# Mutants of a minibinder against an Acetobacteraceae SleB domain protein

Target, a cell wall hydrolase SleB domain-containing protein from Acetobacteraceae: MSASIEIPHSVNHVQARTLAPQEVFALTLWAEAGTRSVRAIEALACTIMNRVRRGDAGEAGRWGRGVAGVCRAPFQYSCWNPRHPRHLLVLAPPPGDPALAMCRRIATRAMAGLLHDATGGATHHHAEEELPRWAVARTPCAELGGFLFYTAEEVTLEKNK

Starting binder, 74 residues: GGRFQISFDPKRNANVVSIDTPNGTLIFDVELKPGPPPSALSDETLLELARVAFKDDPELRRVAESLLERVRRQ

Folding the sequences together gives this model.
Amino acid sequence: MSASIEIPHSVNHVQARTLAPQEVFALTLWAEAGTRSVRAIEALACTIMNRVRRGDAGEAGRWGRGVAGVCRAPFQYSCWNPRHPRHLLVLAPPPGDPALAMCRRIATRAMAGLLHDATGGATHHHAEEELPRWAVARTPCAELGGFLFYTAEEVTLEKNK
Amino acid sequence: GGRFQISFDPKRNANVVSIDTPNGTLIFDVELKPGPPPSALSDETLLELARVAFKDDPELRRVAESLLERVRRQ
Repeated sequence: MSASIEIPHSVNHVQARTLAPQEVFALTLWAEAGTRSVRAIEALACTIMNRVRRGDAGEAGRWGRGVAGVCRAPFQYSCWNPRHPRHLLVLAPPPGDPALAMCRRIATRAMAGLLHDATGGATHHHAEEELPRWAVARTPCAELGGFLFYTAEEVTLEKNK
Repeated sequence: GGRFQISFDPKRNANVVSIDTPNGTLIFDVELKPGPPPSALSDETLLELARVAFKDDPELRRVAESLLERVRRQ
């Protein structure tokens, strides 16, 4: 029998819940890809899994380890930055959102090893209408569903000549 | 380790504690009643409430206790 806690009078409701690694992954896909095509979401999921596999193979210092660790790595997926407006959205997504439901299915398949990686081993992406500084003068390895994809090797390639 | 983040969600009038664990991300929401004064609770109060809420998970309770000691030393 537990003693009652003293809950401040200003508190209306208290809730504890757990986001499993699959849900962290799904929310990351949803925040990054939203209502884009299945092909785009699958390609993005593969980039995250490529980071996971490289962490398992000894590169965990680059992007973290495990799917939740990769997704929550600082400055990699802005929805997990507590100062970013999207952070609160992923902590309380609209109930029954069909795009999130699709992202959950894709995340499950990706973690089970059931997705073909059409990106060719990419670890980086941006929307085709953007040009991040790291992508300037770099050659994408794939274009899928309105995203451009790059290998880590291309992004770090020195082009001094 | 015990990485955690505390934020305030004005849409729900709620303090939100997010804690990384080996088994995923734990989220602890404290919704506040409408009205003055300002809605946010202190970090210490939020972690005390989390410690009690995690009573049935000894690992998470220890994490909350460790974070609480860290906040109190500051």

The site centred on target strand N12–L19, which paired with binder strand 3 through backbone hydrogen bonds. Binder strands 1 and 2 met a largely helical patch around target R72, L88 and L91, while binder helix 1 reached the target's N-terminal segment. All structures and binding outcomes here were computed rather than measured. Each mutant was compared with the baseline, the best design at that point. Residues belong to the binder unless marked as the target's.

## 1. F8V and R12V

F8V with R12V was, in short, far worse for predicted binding. F8 in strand 1 had grazed target L88, and loop residue R12 had placed its positive charge near target R17. Removing that repulsion might have helped, but the mutant could not be placed reliably on the target. Losing the aromatic ring may have disturbed the binder's own packing, although the two mutations were not separated.

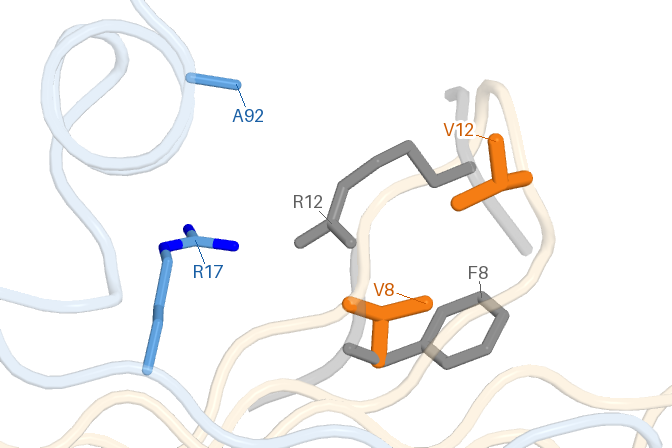
R12V and F8V near target R17 and A92, with old side chains in gray, new ones in orange and target residues in blue. Dashes in these pictures mark polar contacts in a single prediction; the description keeps to bonds found in a majority of the models.

## 2. F28V and K55G

Given F28V and K55G, predicted binding rose, and both were carried forward. F28 in strand 3 had rested against target V14, Q15 and A16, which valine only brushed. Loop position 55 made no lasting contact in either form, and packing against target I5 passed from V52 to E48. These contacts did not explain the gain, though valine's preference for β-structure may have steadied the pairing strand.

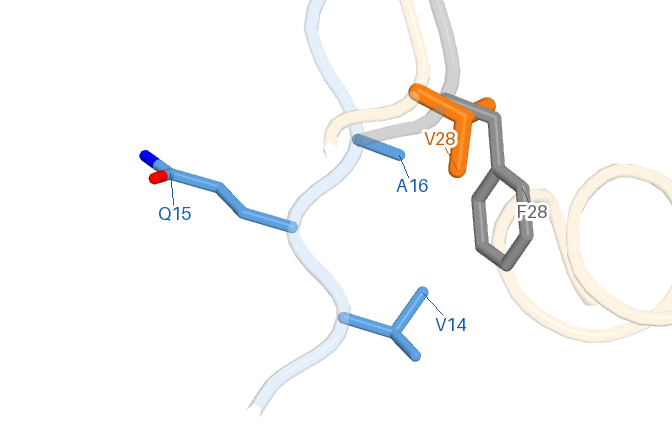
F28V beside target V14, Q15 and A16.

## 3. K33R, L41A and T45S

The modelled effect of K33R, L41A and T45S was strongly unfavorable. At loop position 33, arginine kept the backbone pairing with target S10 but lost lysine's contacts with target H9 and V11. Loop residue L41 and helix 1 residue T45 had both packed against target P8, whereas their shorter replacements did not. Together, the changes probably loosened the hold on the target's N-terminal loop.

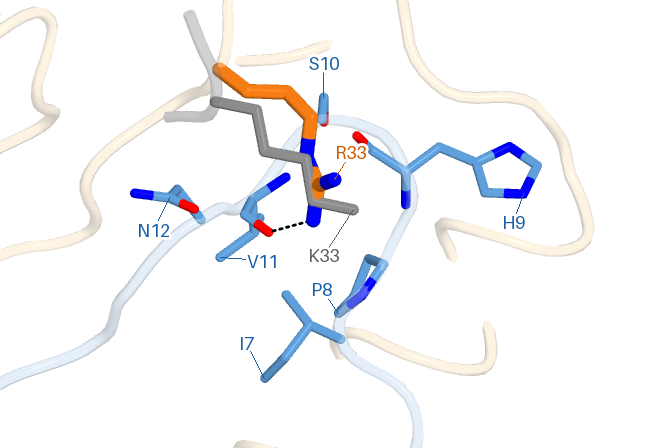
K33R alongside target residues I7 to N12.

## 4. R3I and V28Y

R3I and V28Y appeared to leave predicted affinity much lower, with no dependable binding arrangement. R3 in strand 1 had lain against target P74, and V28 had lightly touched target V14–A16. Since phenylalanine had been accommodated at position 28, aromatic bulk alone was an incomplete explanation. The added hydroxyl or the loss of R3 may have contributed.

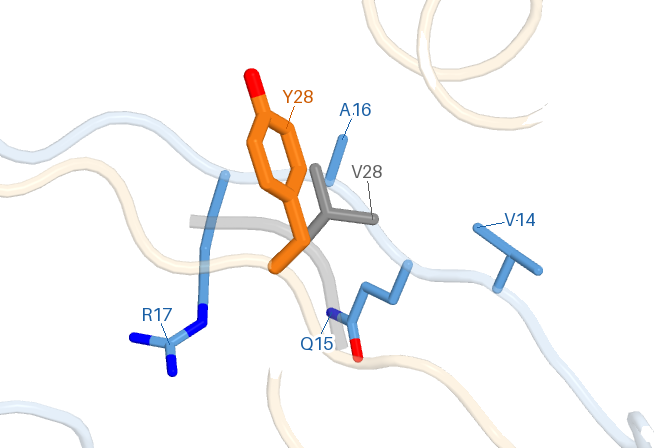
V28Y laid onto the baseline pose, near target V14, Q15, A16 and R17.

## 5. R12K and S18E

R12K and S18E produced tighter predicted binding and entered the baseline. S18 in strand 2 had formed a hydrogen bond with target R72. The longer, negatively charged glutamate made a salt bridge there, hydrogen-bonded to target H87 and packed against target L91, which V16 no longer did. Because K12 still held a like charge near target R17, S18E was the likelier contributor, though it was not tested alone.

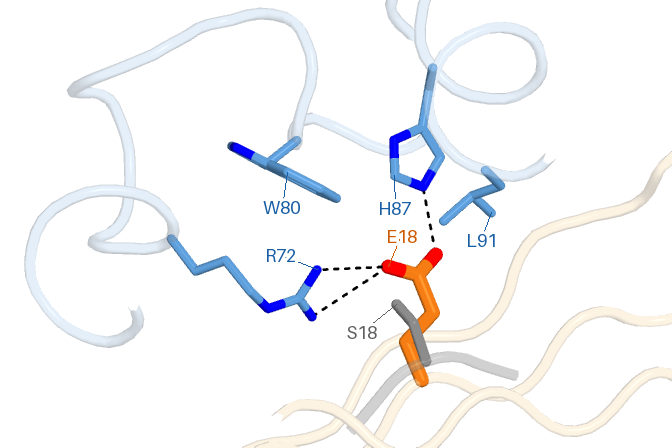
S18E among target R72, W80, H87 and L91.

## 6. E31N and P38L

The E31N/P38L mutant's modelled interaction lost much strength against the baseline. At position 31 in strand 3, asparagine preserved the hydrogen bonds with target N12 and H13 but stopped packing against the former. Loop residue P38 had contacted target S10, whereas leucine did not. K33 also lost target H9 and V30 lost target V11, suggesting that the rigid proline had helped to organize this end of the interface.

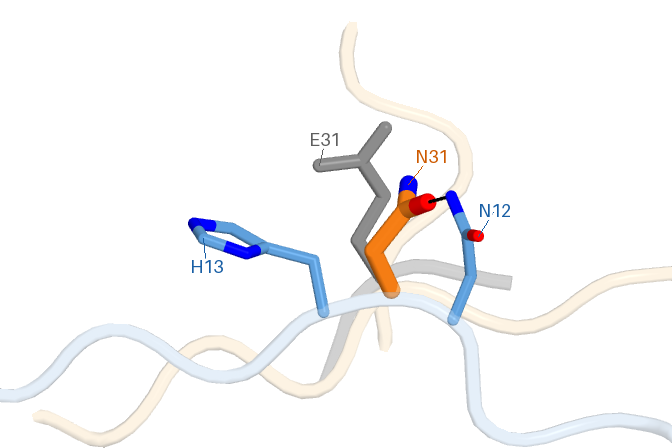
E31N next to target N12 and H13.

## 7. F8E, L32H and A53D

For F8E, L32H and A53D, the prediction was far worse, and no credible complex emerged. The original contacts were all slight: F8 with target L88, L32 in strand 3 with target S10–N12, and A53 in helix 1 with target V14 and A16. Replacing these nonpolar residues with polar or charged ones may therefore have harmed the binder's fold more than any direct contact.

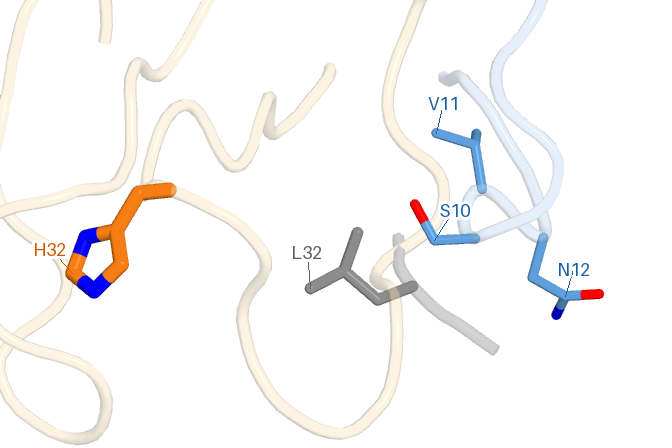
L32H superimposed on the baseline pose, beside target S10, V11 and N12.

## 8. E31Y and S42F

With E31Y and S42F, computed binding dropped. Tyrosine kept the backbone pairing with target N12 and H13, but traded glutamate's other contacts with target N12 for packing and a hydrogen bond at target Q15. Loop position 42 had no stable contact before or after, and F54 lost its packing against target R17. The new contacts may not have made up for those surrendered.

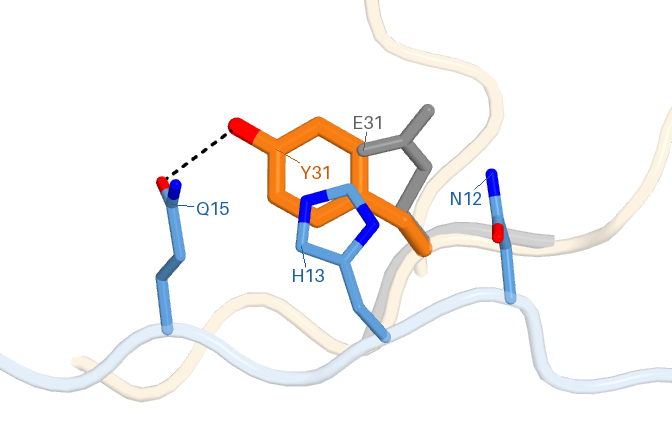
E31Y with target N12, H13 and Q15.

## 9. I27A and F54I

The effect of I27A and F54I on predicted binding was highly unfavorable, leaving the binder's position uncertain. I27 in strand 3 had paired with the backbone of target R17 and packed against target R17 and L19. F54 in helix 1 had covered target A16 and R17. Alanine can form the same backbone bonds, so lost hydrophobic packing along this stretch was a plausible cause.

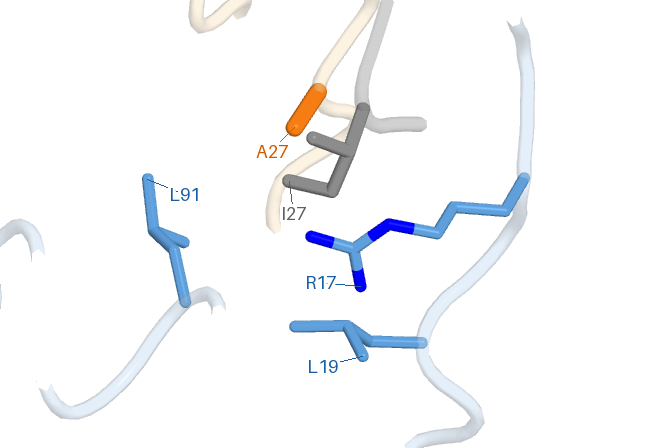
I27A laid onto the baseline pose, near target R17, L19 and L91.

## 10. Q5I, P10L and S42N

Q5I, P10L and S42N seemed to leave expected affinity far lower, and no reliable complex was obtained. Q5 in strand 1 had hydrogen-bonded to the backbone of target W80 and rested on target P82. In the loops, P10 had only skimmed target L88, and S42 had no persistent contact. Isoleucine's side chain cannot hydrogen-bond, and removing proline may have loosened a turn, so either change could have mattered.

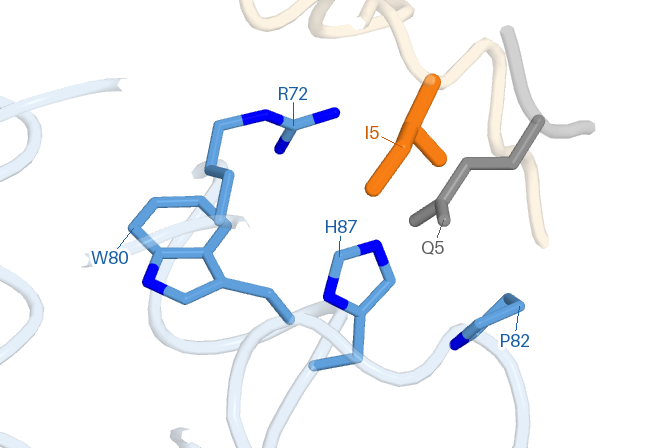
Q5I overlaid on the baseline pose, with target R72, W80, P82 and H87.

## 11. L26W and L49M

L26W and L49M produced much weaker predicted binding, without a well-defined placement. L26 in strand 3 had made glancing contact with target R17 and T18, while L49 in helix 1 had packed against target I7 and P8. Tryptophan may have been too large for its site, or flexible methionine may have fitted that nonpolar patch less well than leucine.

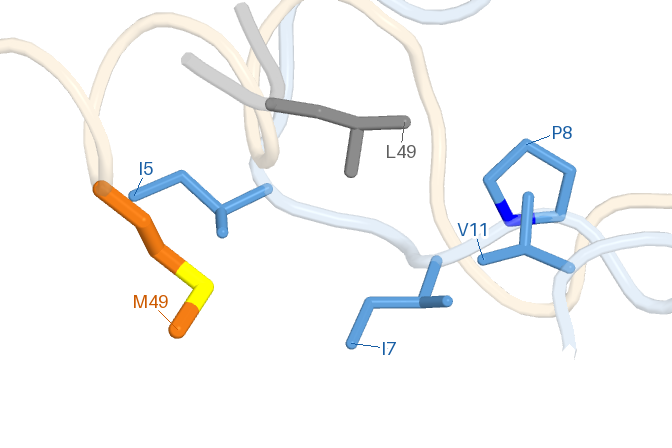
L49M laid onto the baseline pose, near target I5, I7, P8 and V11.

## 12. T25L, I27Q and V52Y

The T25L/I27Q/V52Y mutant fell far below the baseline in modelled strength, and its binding geometry was unresolved. T25 in strand 3 had paired with target L19 and hydrogen-bonded to target R72, and V52 in helix 1 had contacted target I5. Glutamine put a polar amide where I27 had met target R17 and L19. As with I27A, the result suggested a need for nonpolar bulk there, without isolating it.

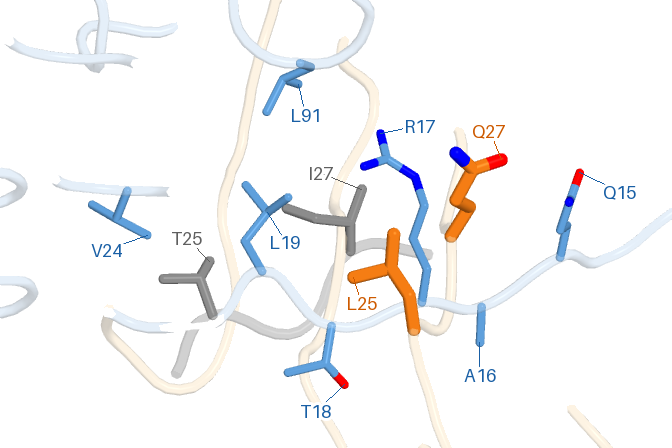
I27Q and T25L overlaid on the baseline pose, with target Q15–L19, V24 and L91.

## 13. E18M, E31Q and K33R

E18M, E31Q and K33R were, in a word, neutral for predicted binding, and were not retained. Methionine gave up the salt bridge to target R72 and the bond to target H87, but packed against target R72, W80 and L91. Q31 kept glutamate's hydrogen bonds. Unlike in mutant 3, R33 bonded to the backbone of target H9 and V11, so arginine was not inherently incompatible with this loop. Opposing effects could also have cancelled.

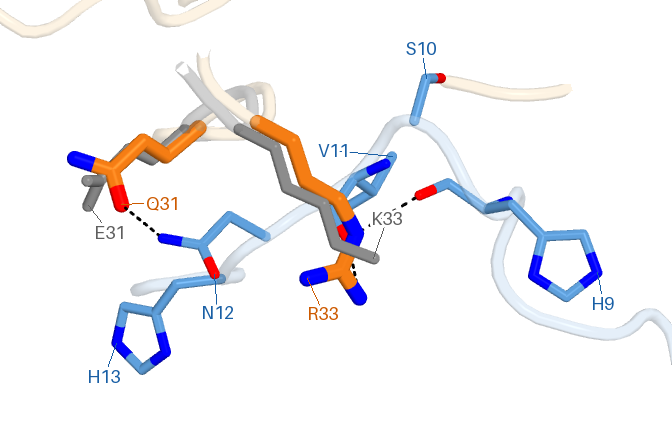
K33R and E31Q along target residues H9 to H13.

## 14. N15Y, D29E and P34E

Given N15Y, D29E and P34E, computed binding stayed about level, and the baseline was kept. In strand 3, the longer E29 retained the backbone pairing with target Q15 and added a salt bridge to target R17, which K12 no longer approached. Positions 15 in strand 2 and 34 in a loop remained without stable target contacts. The apparently better charge pairing brought no net gain, possibly because exposed salt bridges compete with water.

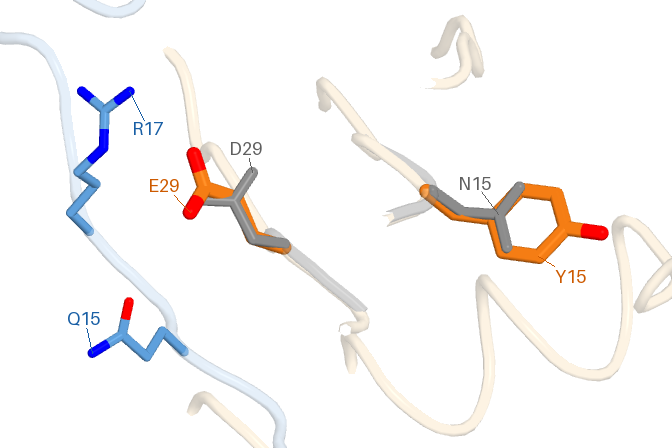
D29E and N15Y, shown with target Q15 and R17.

## 15. T25L, V52E and F54V

The predicted effect of T25L, V52E and F54V was favorable, and all were carried forward. Leucine lost threonine's hydrogen bond to target R72 but still packed there, and added side-chain contact with its backbone partner, target L19. In helix 1, E52 released target I5, and V54 released target A16 and R17. Meanwhile V28 settled against target A16 and V30 against target V14. Closer packing along strand 3 may have outweighed the lost helix contacts.

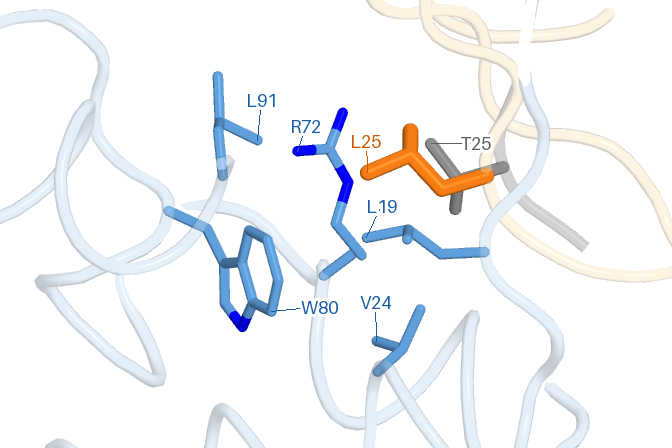
T25L among target L19, V24, R72, W80 and L91.

## 16. L25V, A53I and L60K

L25V, A53I and L60K appeared to leave modelled affinity lower. The shorter V25 maintained backbone pairing with target L19 but no longer packed against it. I53 pressed more closely on target V14 and A16, as did K60 in helix 2 on target T18, yet V28 lost target A16 and P38 lost target S10. The result was consistent with a benefit from leucine's reach, although crowding by I53 was also possible.

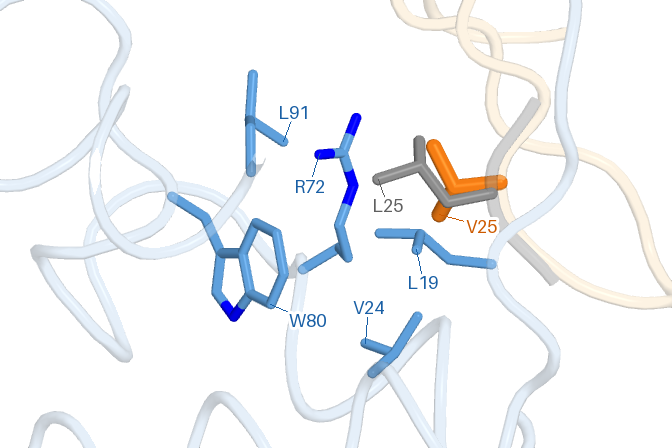
L25V among target L19, V24, R72, W80 and L91.

## 17. N23F, L41V and A53S

N23F, L41V and A53S produced weaker predicted binding. Loop position 23 remained at the fringe of target L19–P21 despite its new ring, and S53, like alanine, only brushed target V14 and A16. V41 lost leucine's packing against target P8, while L49 gained contact with target V14. The parallel with L41A suggested that position 41 needed a side chain long enough to reach the proline.

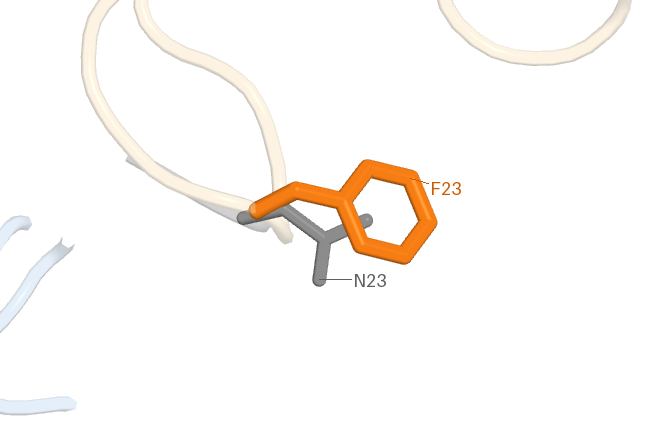
N23F, with no target residue near enough to be drawn.

## Final design and interface preferences

Mutant 15 was the best overall, with far better predicted binding than the start. It carried R12K, S18E, T25L, F28V, V52E, F54V and K55G.

Final sequence: GGRFQISFDPKKNANVVEIDTPNGLLIVDVELKPGPPPSALSDETLLELAREAVGDDPELRRVAESLLERVRRQ

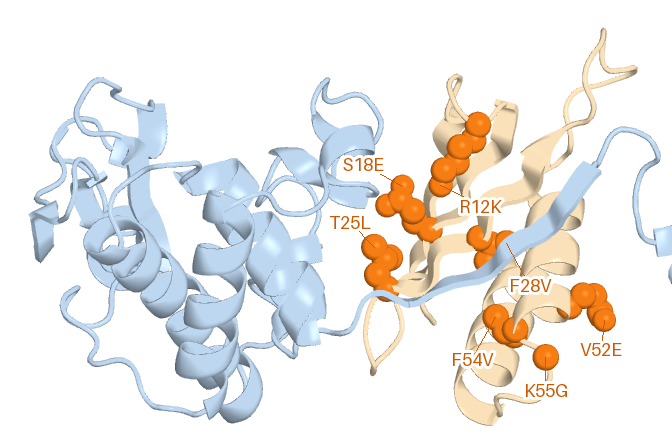
The final complex, with the target in pale blue, the binder in pale orange and side chains that differ from the start as orange spheres.

Because mutations came in groups, preferences at single positions remain inferences. The predictions favored a binder strand paired with the target's backbone through positions 25, 27, 29, 31 and 33. Along it, they favored leucine at 25 and isoleucine at 27 against target L19, and compact valines at 28 and 30 against target A16 and V14. Around target R72, the best design used acidic residues at 18 and 20, although methionine appeared tolerable at 18, and glutamine at 5 bonded to the backbone of target W80.

At the target's N-terminal loop, the predictions favored a long basic side chain at 33, proline at 38 and leucines at 41 and 49 around target P8. They disfavored mutants that shortened L25, I27 or L41, put polar groups at 8, 27, 32 or 53, or introduced large aromatic residues at 26, 28 or 31.